The target is a DinB-like domain-containing protein from a candidate bacterial phylum, and the sequence here may be just one domain of it. The site is a largely hydrophobic surface formed by several helices and nearby loops, with charged side chains around it.

Target sequence: MIASARGFADYFDGVRRRTVGFFRAIPAERIDWAPKAGEYTCGDIVRHVTATERMFVGAVVDGRWQYGGHDRALAPTREAALADLDAVHAECGARLRALGDAALADTRPALEQGAAPVRAWRLLLAMVEHEVHHRSQLASYLTWMGLEAPDIFGLGVEDVERLTASTAGRTA

Starting binder, a 68-residue minibinder: SEEIDEAEDAIAFLAKKGNREAALRLLLELAKNNPDSDEVLYFGMDVLLEFGYSEEDFEEFFSFFENS

A model of the two together, with the target as the first chain:
Amino acid sequence: MIASARGFADYFDGVRRRTVGFFRAIPAERIDWAPKAGEYTCGDIVRHVTATERMFVGAVVDGRWQYGGHDRALAPTREAALADLDAVHAECGARLRALGDAALADTRPALEQGAAPVRAWRLLLAMVEHEVHHRSQLASYLTWMGLEAPDIFGLGVEDVERLTASTAGRTA
Amino acid sequence: SEEIDEAEDAIAFLAKKGNREAALRLLLELAKNNPDSDEVLYFGMDVLLEFGYSEEDFEEFFSFFENS
């Protein structure tokens, strides 16, 4: 289980840095691009990740579920959406770091009405899962726009092959 | 540690190559041998999340970090 609120917050900073790499690959002039009418735009994805971070952290810290929305008007440009993402992440990170570790094992109401209570640390895991999902969605958008998505883990295949060549070359 | 780093690099390589079962087996062994390591905990979370492992795989992985 996730047993340290500060440890998780430091970990999630790393997750977020990778996410920002994907979001910065969105061309500013294509912030409203979507693959099909009715799908999330690139900007909707960024605003949605901002809103869901606040939502999950609010559920963990306050025990209440609130979703602030992802309307274009909240942050209509790439720069505005990225600035809001950063500000909300700093706020949420501070709230998590102030949380006592014992609170991570306590339960919170589930998002789905009538479902069993969920341990707070599982909500933090769900937040990471959700962000990774939307990163993958955006990676597909970048490919469909003819752009290159960042590598998983920040390492390319070449880097992994280089690092493992020294391991494979050793005889035990 | 250097030994943990080397194991992690091998696990990530196998997962990236699509050798999902071998990557998982090595990750579970790494977790079993390092039940107090936050580095291994968060590395394993990254692998399981980024490469889309099952909820059952997550539960087995986390079992090594609960009072072990």

At the outset, the binder's third helix lies against target F8, Y11, V128 and F153, and its fourth covers target W121 and L125. Acidic binder residues pair with target R18, R122 and R135. Every structure and effect below comes from comparing computer-predicted complexes, and none is measured. Edits are always to the binder, and each design is built on the current lead, initially the starting sequence.

Against the starting binder, D46E + F51R is predicted to lose heavily on affinity. Both positions are in helix 3, where D46 hydrogen-bonds to target Y11 and forms a salt bridge with target R18, and F51 rests on target F153. The variant cannot be placed reliably, so there are no new contacts to read. Glutamate may overshoot the aspartate's partners, or arginine may be a poor substitute for an aromatic ring, and the pair doesn't tell us which.

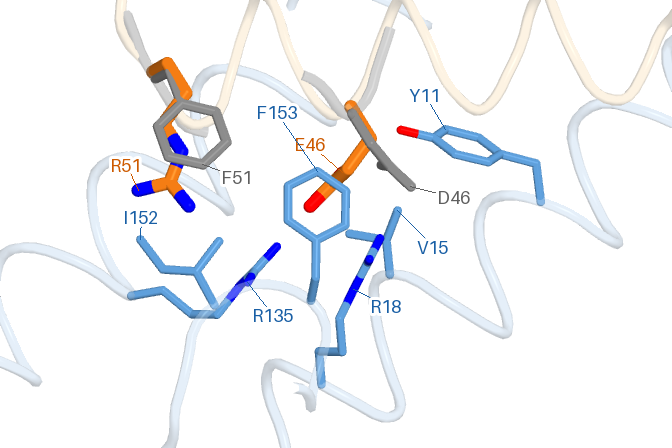
D46E + F51R overlaid on the earlier pose near target Y11, R18 and F153, with old side chains gray, new ones orange and target residues blue. Each close-up shows one of several predicted models, with close polar atoms joined by dashes; the description keeps to bonds found in a majority of the models.

With the current lead as the baseline, Y42F + E66D raises predicted affinity. In helix 3, Y42 touches target G7, F8 and Y11 and hydrogen-bonds to the F8 backbone. Phenylalanine gives up that bond, keeps the packing and adds target I2. In helix 4, position 66 trades a contact with target M1 for a salt bridge to target R122 and a backbone hydrogen bond to target R119.

The pose also shifts. Binder D38 settles against target I2 and A3, hydrogen-bonding to the A3 backbone, while binder M45 leaves target I2 and Y11 and binder D46 loses its salt bridge. The new grip on the target's N-terminus plausibly outweighs those losses, though neither edit can claim it alone. Both carry forward in the new lead.

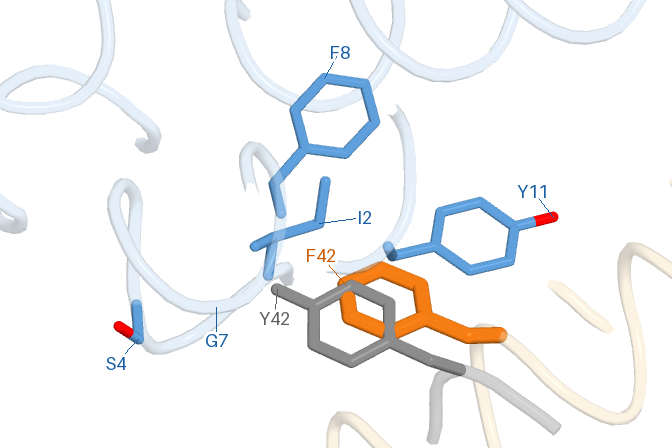
Y42F beside target I2, G7, F8 and Y11.

In the E50R + D66E variant, modelled recognition of the target is much poorer than in the current lead. E50 in helix 3 lies against target F153, D66 holds target R119 and R122, and with both replaced no dependable pose emerges. The starting binder docks with glutamate at 66, so I suspect E50R more: it puts a positive charge where the original glutamate could pair with target R135.

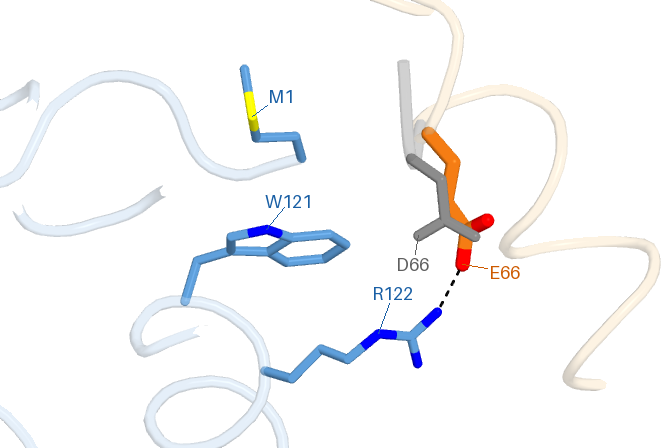
D66E with target M1, W121 and R122.

F58W loses to the current lead by a wide margin in predicted affinity. F58, in helix 4, has no consistent partner in this lead, whereas tryptophan reaches target L125. The pose moves, restoring the earlier contacts of binder M45 and D46 but pulling binder D38 off target I2 and A3. In this background, the larger ring seems to gain a local contact at the cost of the N-terminal grip.

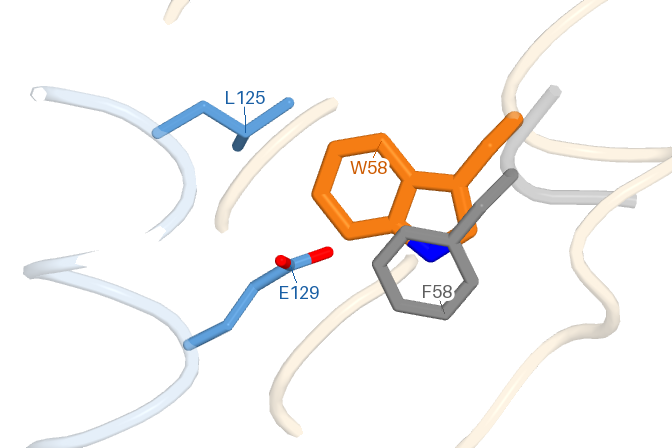
F58W next to target L125 and E129.

Taking the current lead as the baseline, E6Q + F62E sharply lowers expected affinity. In helix 1, glutamine drops the contact that E6 makes with target T167. In helix 4, F62 lies against target R122 and L125, while glutamate there forms a salt bridge with R122, abandons L125 and sits near the like charge of target E129. Binder E59 loses its own bridge to R122, and gains by binder E50 and F51 don't compensate. A charge on a hydrophobic patch is the likely problem, although E6Q may contribute.

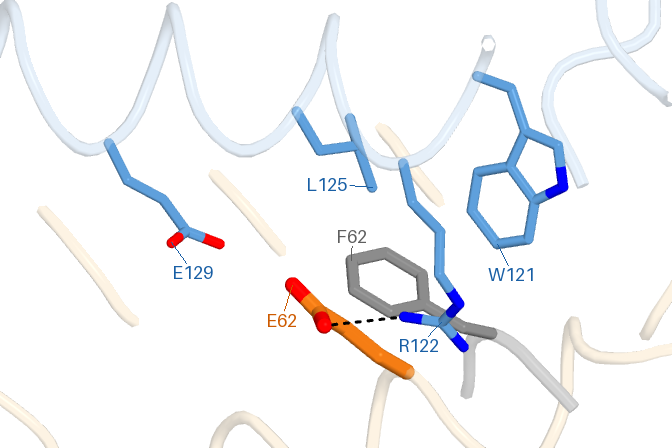
F62E among target W121, R122, L125 and E129.

With D38R + L41R, predicted recognition falls far below that of the current lead. These residues sit early in helix 3, where D38 hydrogen-bonds to the backbone of target A3 and S4, and L41 nestles against target I2, W121 and L125. The variant finds no convincing placement. Arginine cannot accept hydrogen bonds as aspartate does and is an awkward fit among greasy side chains, so either edit could be responsible.

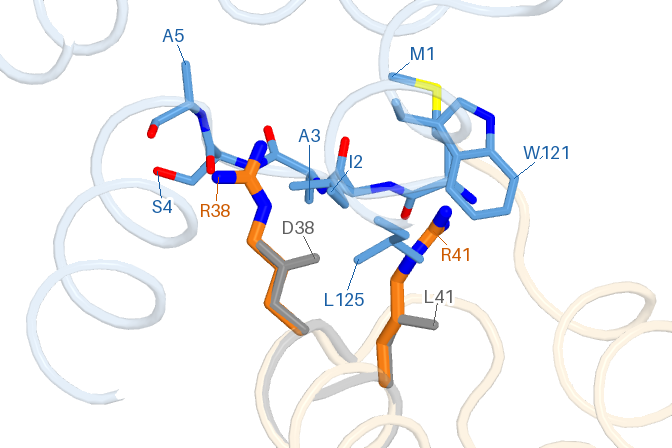
D38R + L41R superimposed on the earlier pose, near target I2, A3, S4, W121 and L125.

Against the current lead, E2F + D38P comes out far behind on computed affinity. E2F removes a salt bridge between helix 1 and target R170, and D38P removes the carboxylate facing the target's N-terminal backbone. The binding mode is again unresolved. Proline has no side-chain hydrogen bonds to offer, which fits a role for D38, but the second edit prevents a clean assignment.

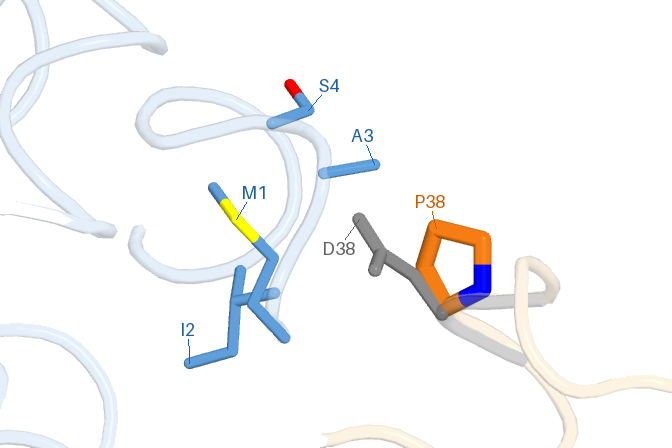
D38P laid onto the earlier pose beside target I2, A3 and S4.

Relative to the current lead, E50D greatly reduces predicted affinity. Locally it looks attractive, since a contact with target F153 becomes a salt bridge with target R135 and a contact with target I152. But the pose shifts: binder M45 regains target Y11 and binder D46 regains target R18, while binder D38 loses its packing with target I2 and A3 and its hydrogen bond to S4. My reading is that the shorter acid has to drag the helix over to reach its partner, so preserving the charge isn't enough.

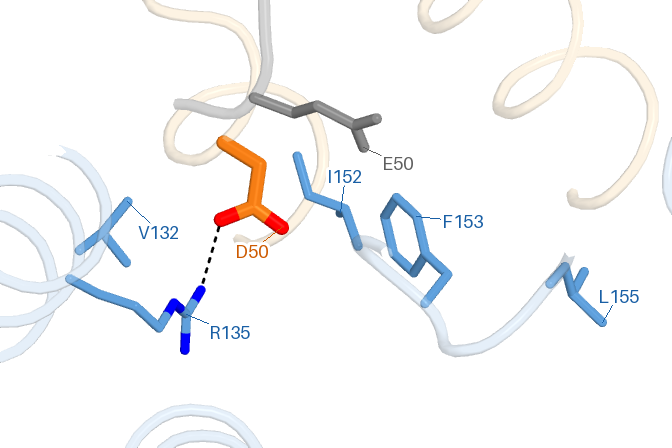
E50D near target R135, I152 and F153.

In the K16L + E50K variant, recognition is predicted to be far weaker than in the current lead. K16 in helix 1 leans on target V157 and V160, and E50 on target F153, but the variant's position is too uncertain to say what replaces those contacts. Leucine ought to suit two valines, so the likelier culprit is a positive charge near target R135, as with E50R. Neither charge reversal is tested alone.

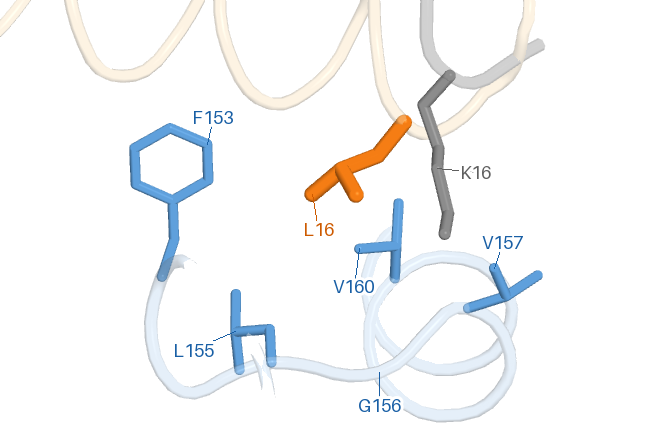
K16L with target V157 and V160.

F62V beats the current lead on predicted affinity by a large margin. Phenylalanine touches target R122 and L125, and the smaller valine keeps both while adding target W121. Elsewhere, binder D46 recovers its salt bridge with target R18 and binder L49 gains target V128. Valine probably lets helix 4 seat more comfortably while keeping the patch nonpolar, which glutamate could not do. This single edit joins Y42F and E66D in the new lead.

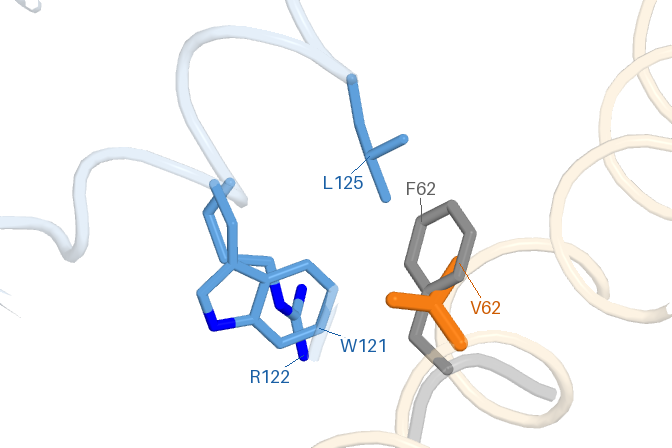
F62V against target W121, R122 and L125.

With that lead as the baseline, K32E + E55P leaves modelled affinity about where it was. Position 32 in helix 2 has no lasting target contact with either side chain. E55, in helix 4, sits close to target E129, and proline removes that like-charge pairing without adding a contact. The repulsion may simply be mild, and neither edit is kept.

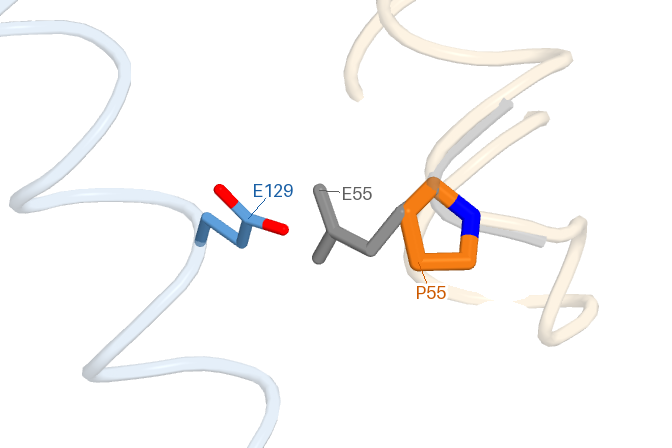
E55P and target E129.

For E8K + F58W, predicted recognition roughly matches the current lead. Position 8 in helix 1 stays clear of the target before and after. F58 only grazes target E129, and tryptophan again reaches target L125, this time without the heavy penalty. The smaller residue at binder position 62 may leave room for it, though E8K is also new here. The extra contact brings no evident benefit, so the lead stands.

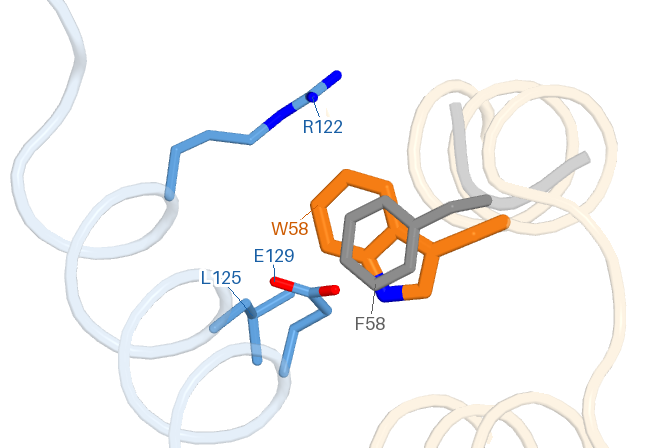
F58W near target R122, L125 and E129.

Against the current lead, K17M + E59Y is expected to lose badly on affinity. K17 in helix 1 forms a salt bridge with target E161, and E59 in helix 4 forms one with target R122. Methionine finds no regular partner, and tyrosine merely brushes target R122 and E129. Losing two charge pairs for so little probably explains the drop, but their shares are unknown.

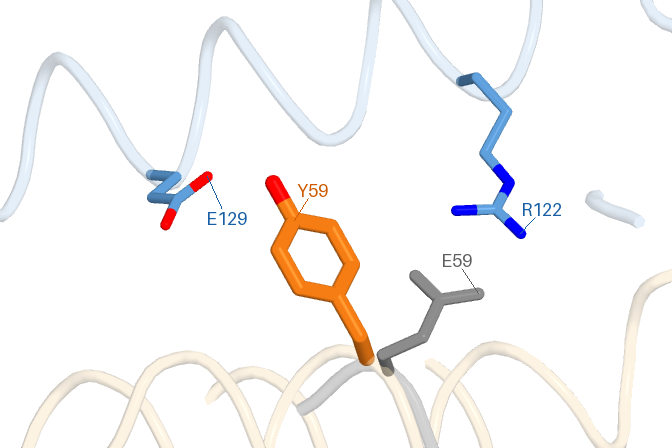
E59Y with target R122 and E129.

Compared with the current lead, E55S keeps predicted affinity near baseline. Serine removes the negative charge close to target E129 and makes no stable contact of its own. This agrees with the proline result and suggests that the apparent repulsion costs little. The lead retains E55.

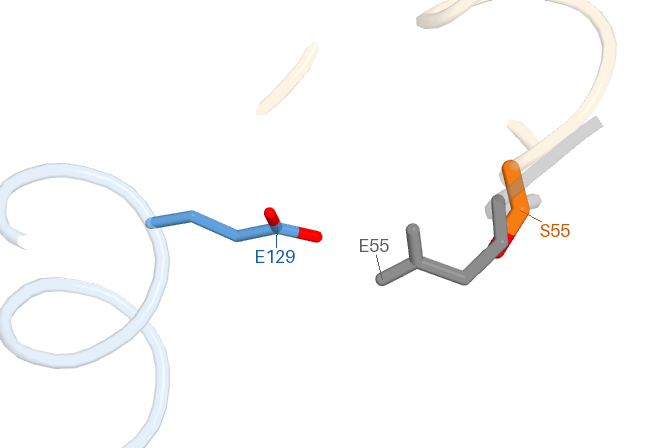
E55S beside target E129.

In the F42Y + L49W variant, computed recognition is much poorer than in the current lead. Tyrosine at 42 keeps target I2, F8 and Y11 but loses G7. Tryptophan at 49 keeps the leucine's contacts with target V128, E129 and V132 and adds F153. Meanwhile, binder D38 loses contacts with target A3 and S4, and binder M45 leaves target V128. Extra bulk may be propping helix 3 away from the surface, though I can't pin that on either edit.

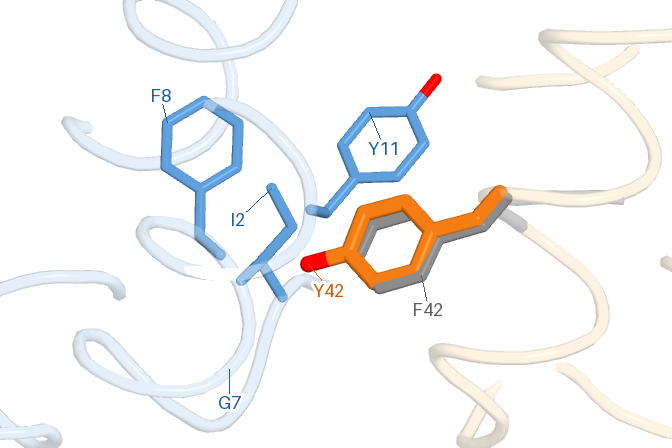
F42Y near target I2, G7, F8 and Y11, with the old binder laid onto the new pose.

E6Y essentially ties with the current lead on predicted affinity. In this background, neither glutamate nor tyrosine at this helix 1 position stays in touch with the target. An aromatic ring presumably has nothing to offer without a surface to rest on, and the edit is not carried forward.

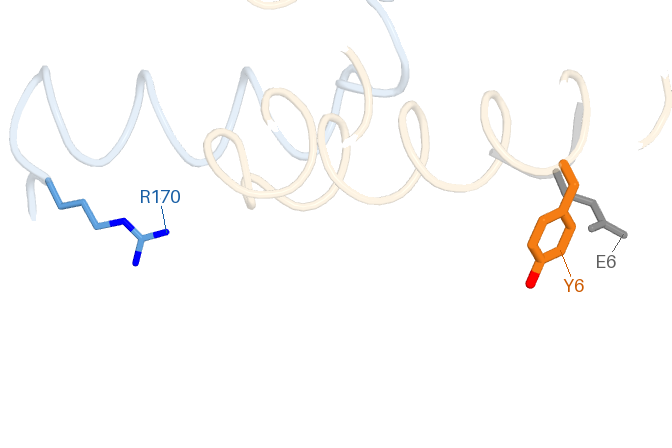
E6Y and target R170.

Set against the current lead, F51L + D66G lowers modelled affinity substantially. Leucine preserves the contact between position 51 and target F153. Glycine forfeits the D66 salt bridge to target R122 and only skims target M1 and W121. Binder V62 also loses R122, while binder E50 picks up target V132 and binder E55 moves away from target E129. The missing bridge and glycine's tendency to loosen helices are plausible causes, but the smaller side chain at 51 could matter too.

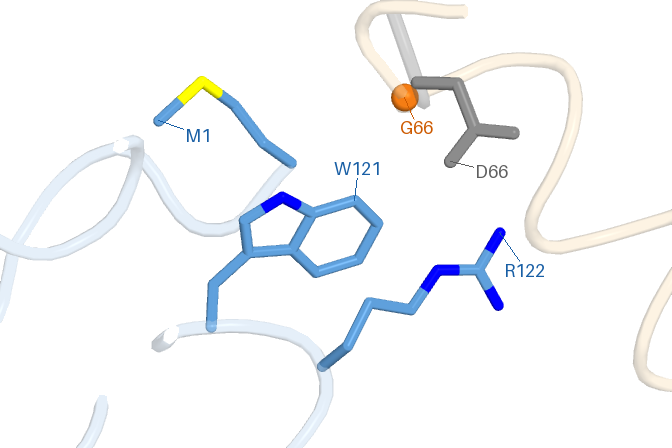
D66G with target M1, W121 and R122.

The best design overall is Y42F + F62V + E66D, which has a confidently modelled interface and is predicted to bind far better than the starting sequence.

Final binder: SEEIDEAEDAIAFLAKKGNREAALRLLLELAKNNPDSDEVLFFGMDVLLEFGYSEEDFEEFVSFFDNS

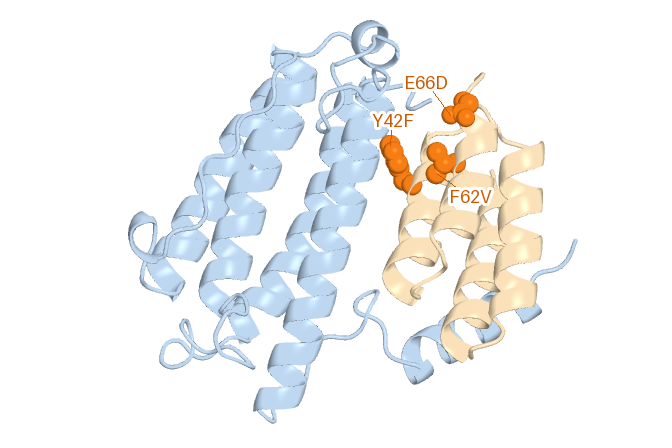
The whole final complex, with the target pale blue, the binder pale orange and the side chains that differ from the start as orange spheres.

For this target, the predictions favor a close-fitting nonpolar core. Binder F42 covers target I2, G7, F8 and Y11, with L41 also on I2. Binder M45 and L49 span target L125, V128 and V132, and binder F51 meets target F153. The clearest single-edit gain is a small hydrophobic residue, valine, at binder position 62 against target W121 and L125.

Around that core, they favor acids of the right length: binder D46 for target Y11 and R18, E50 for target R135, and E59 and D66 for target R122. Binder D38 holds the target's N-terminal backbone, and binder K17 pairs with target E161. Much of this evidence comes from paired edits, so individual contributions remain uncertain.

The models argue against charges at binder positions 41, 51 and 62, a shorter or positive residue at 50, and edits that give up the salt bridges or dislodge D38. Added bulk at 49 or 58 earns no predicted gain in the designs tried, while binder positions 6, 8, 32 and 55 appear tolerant in the final background.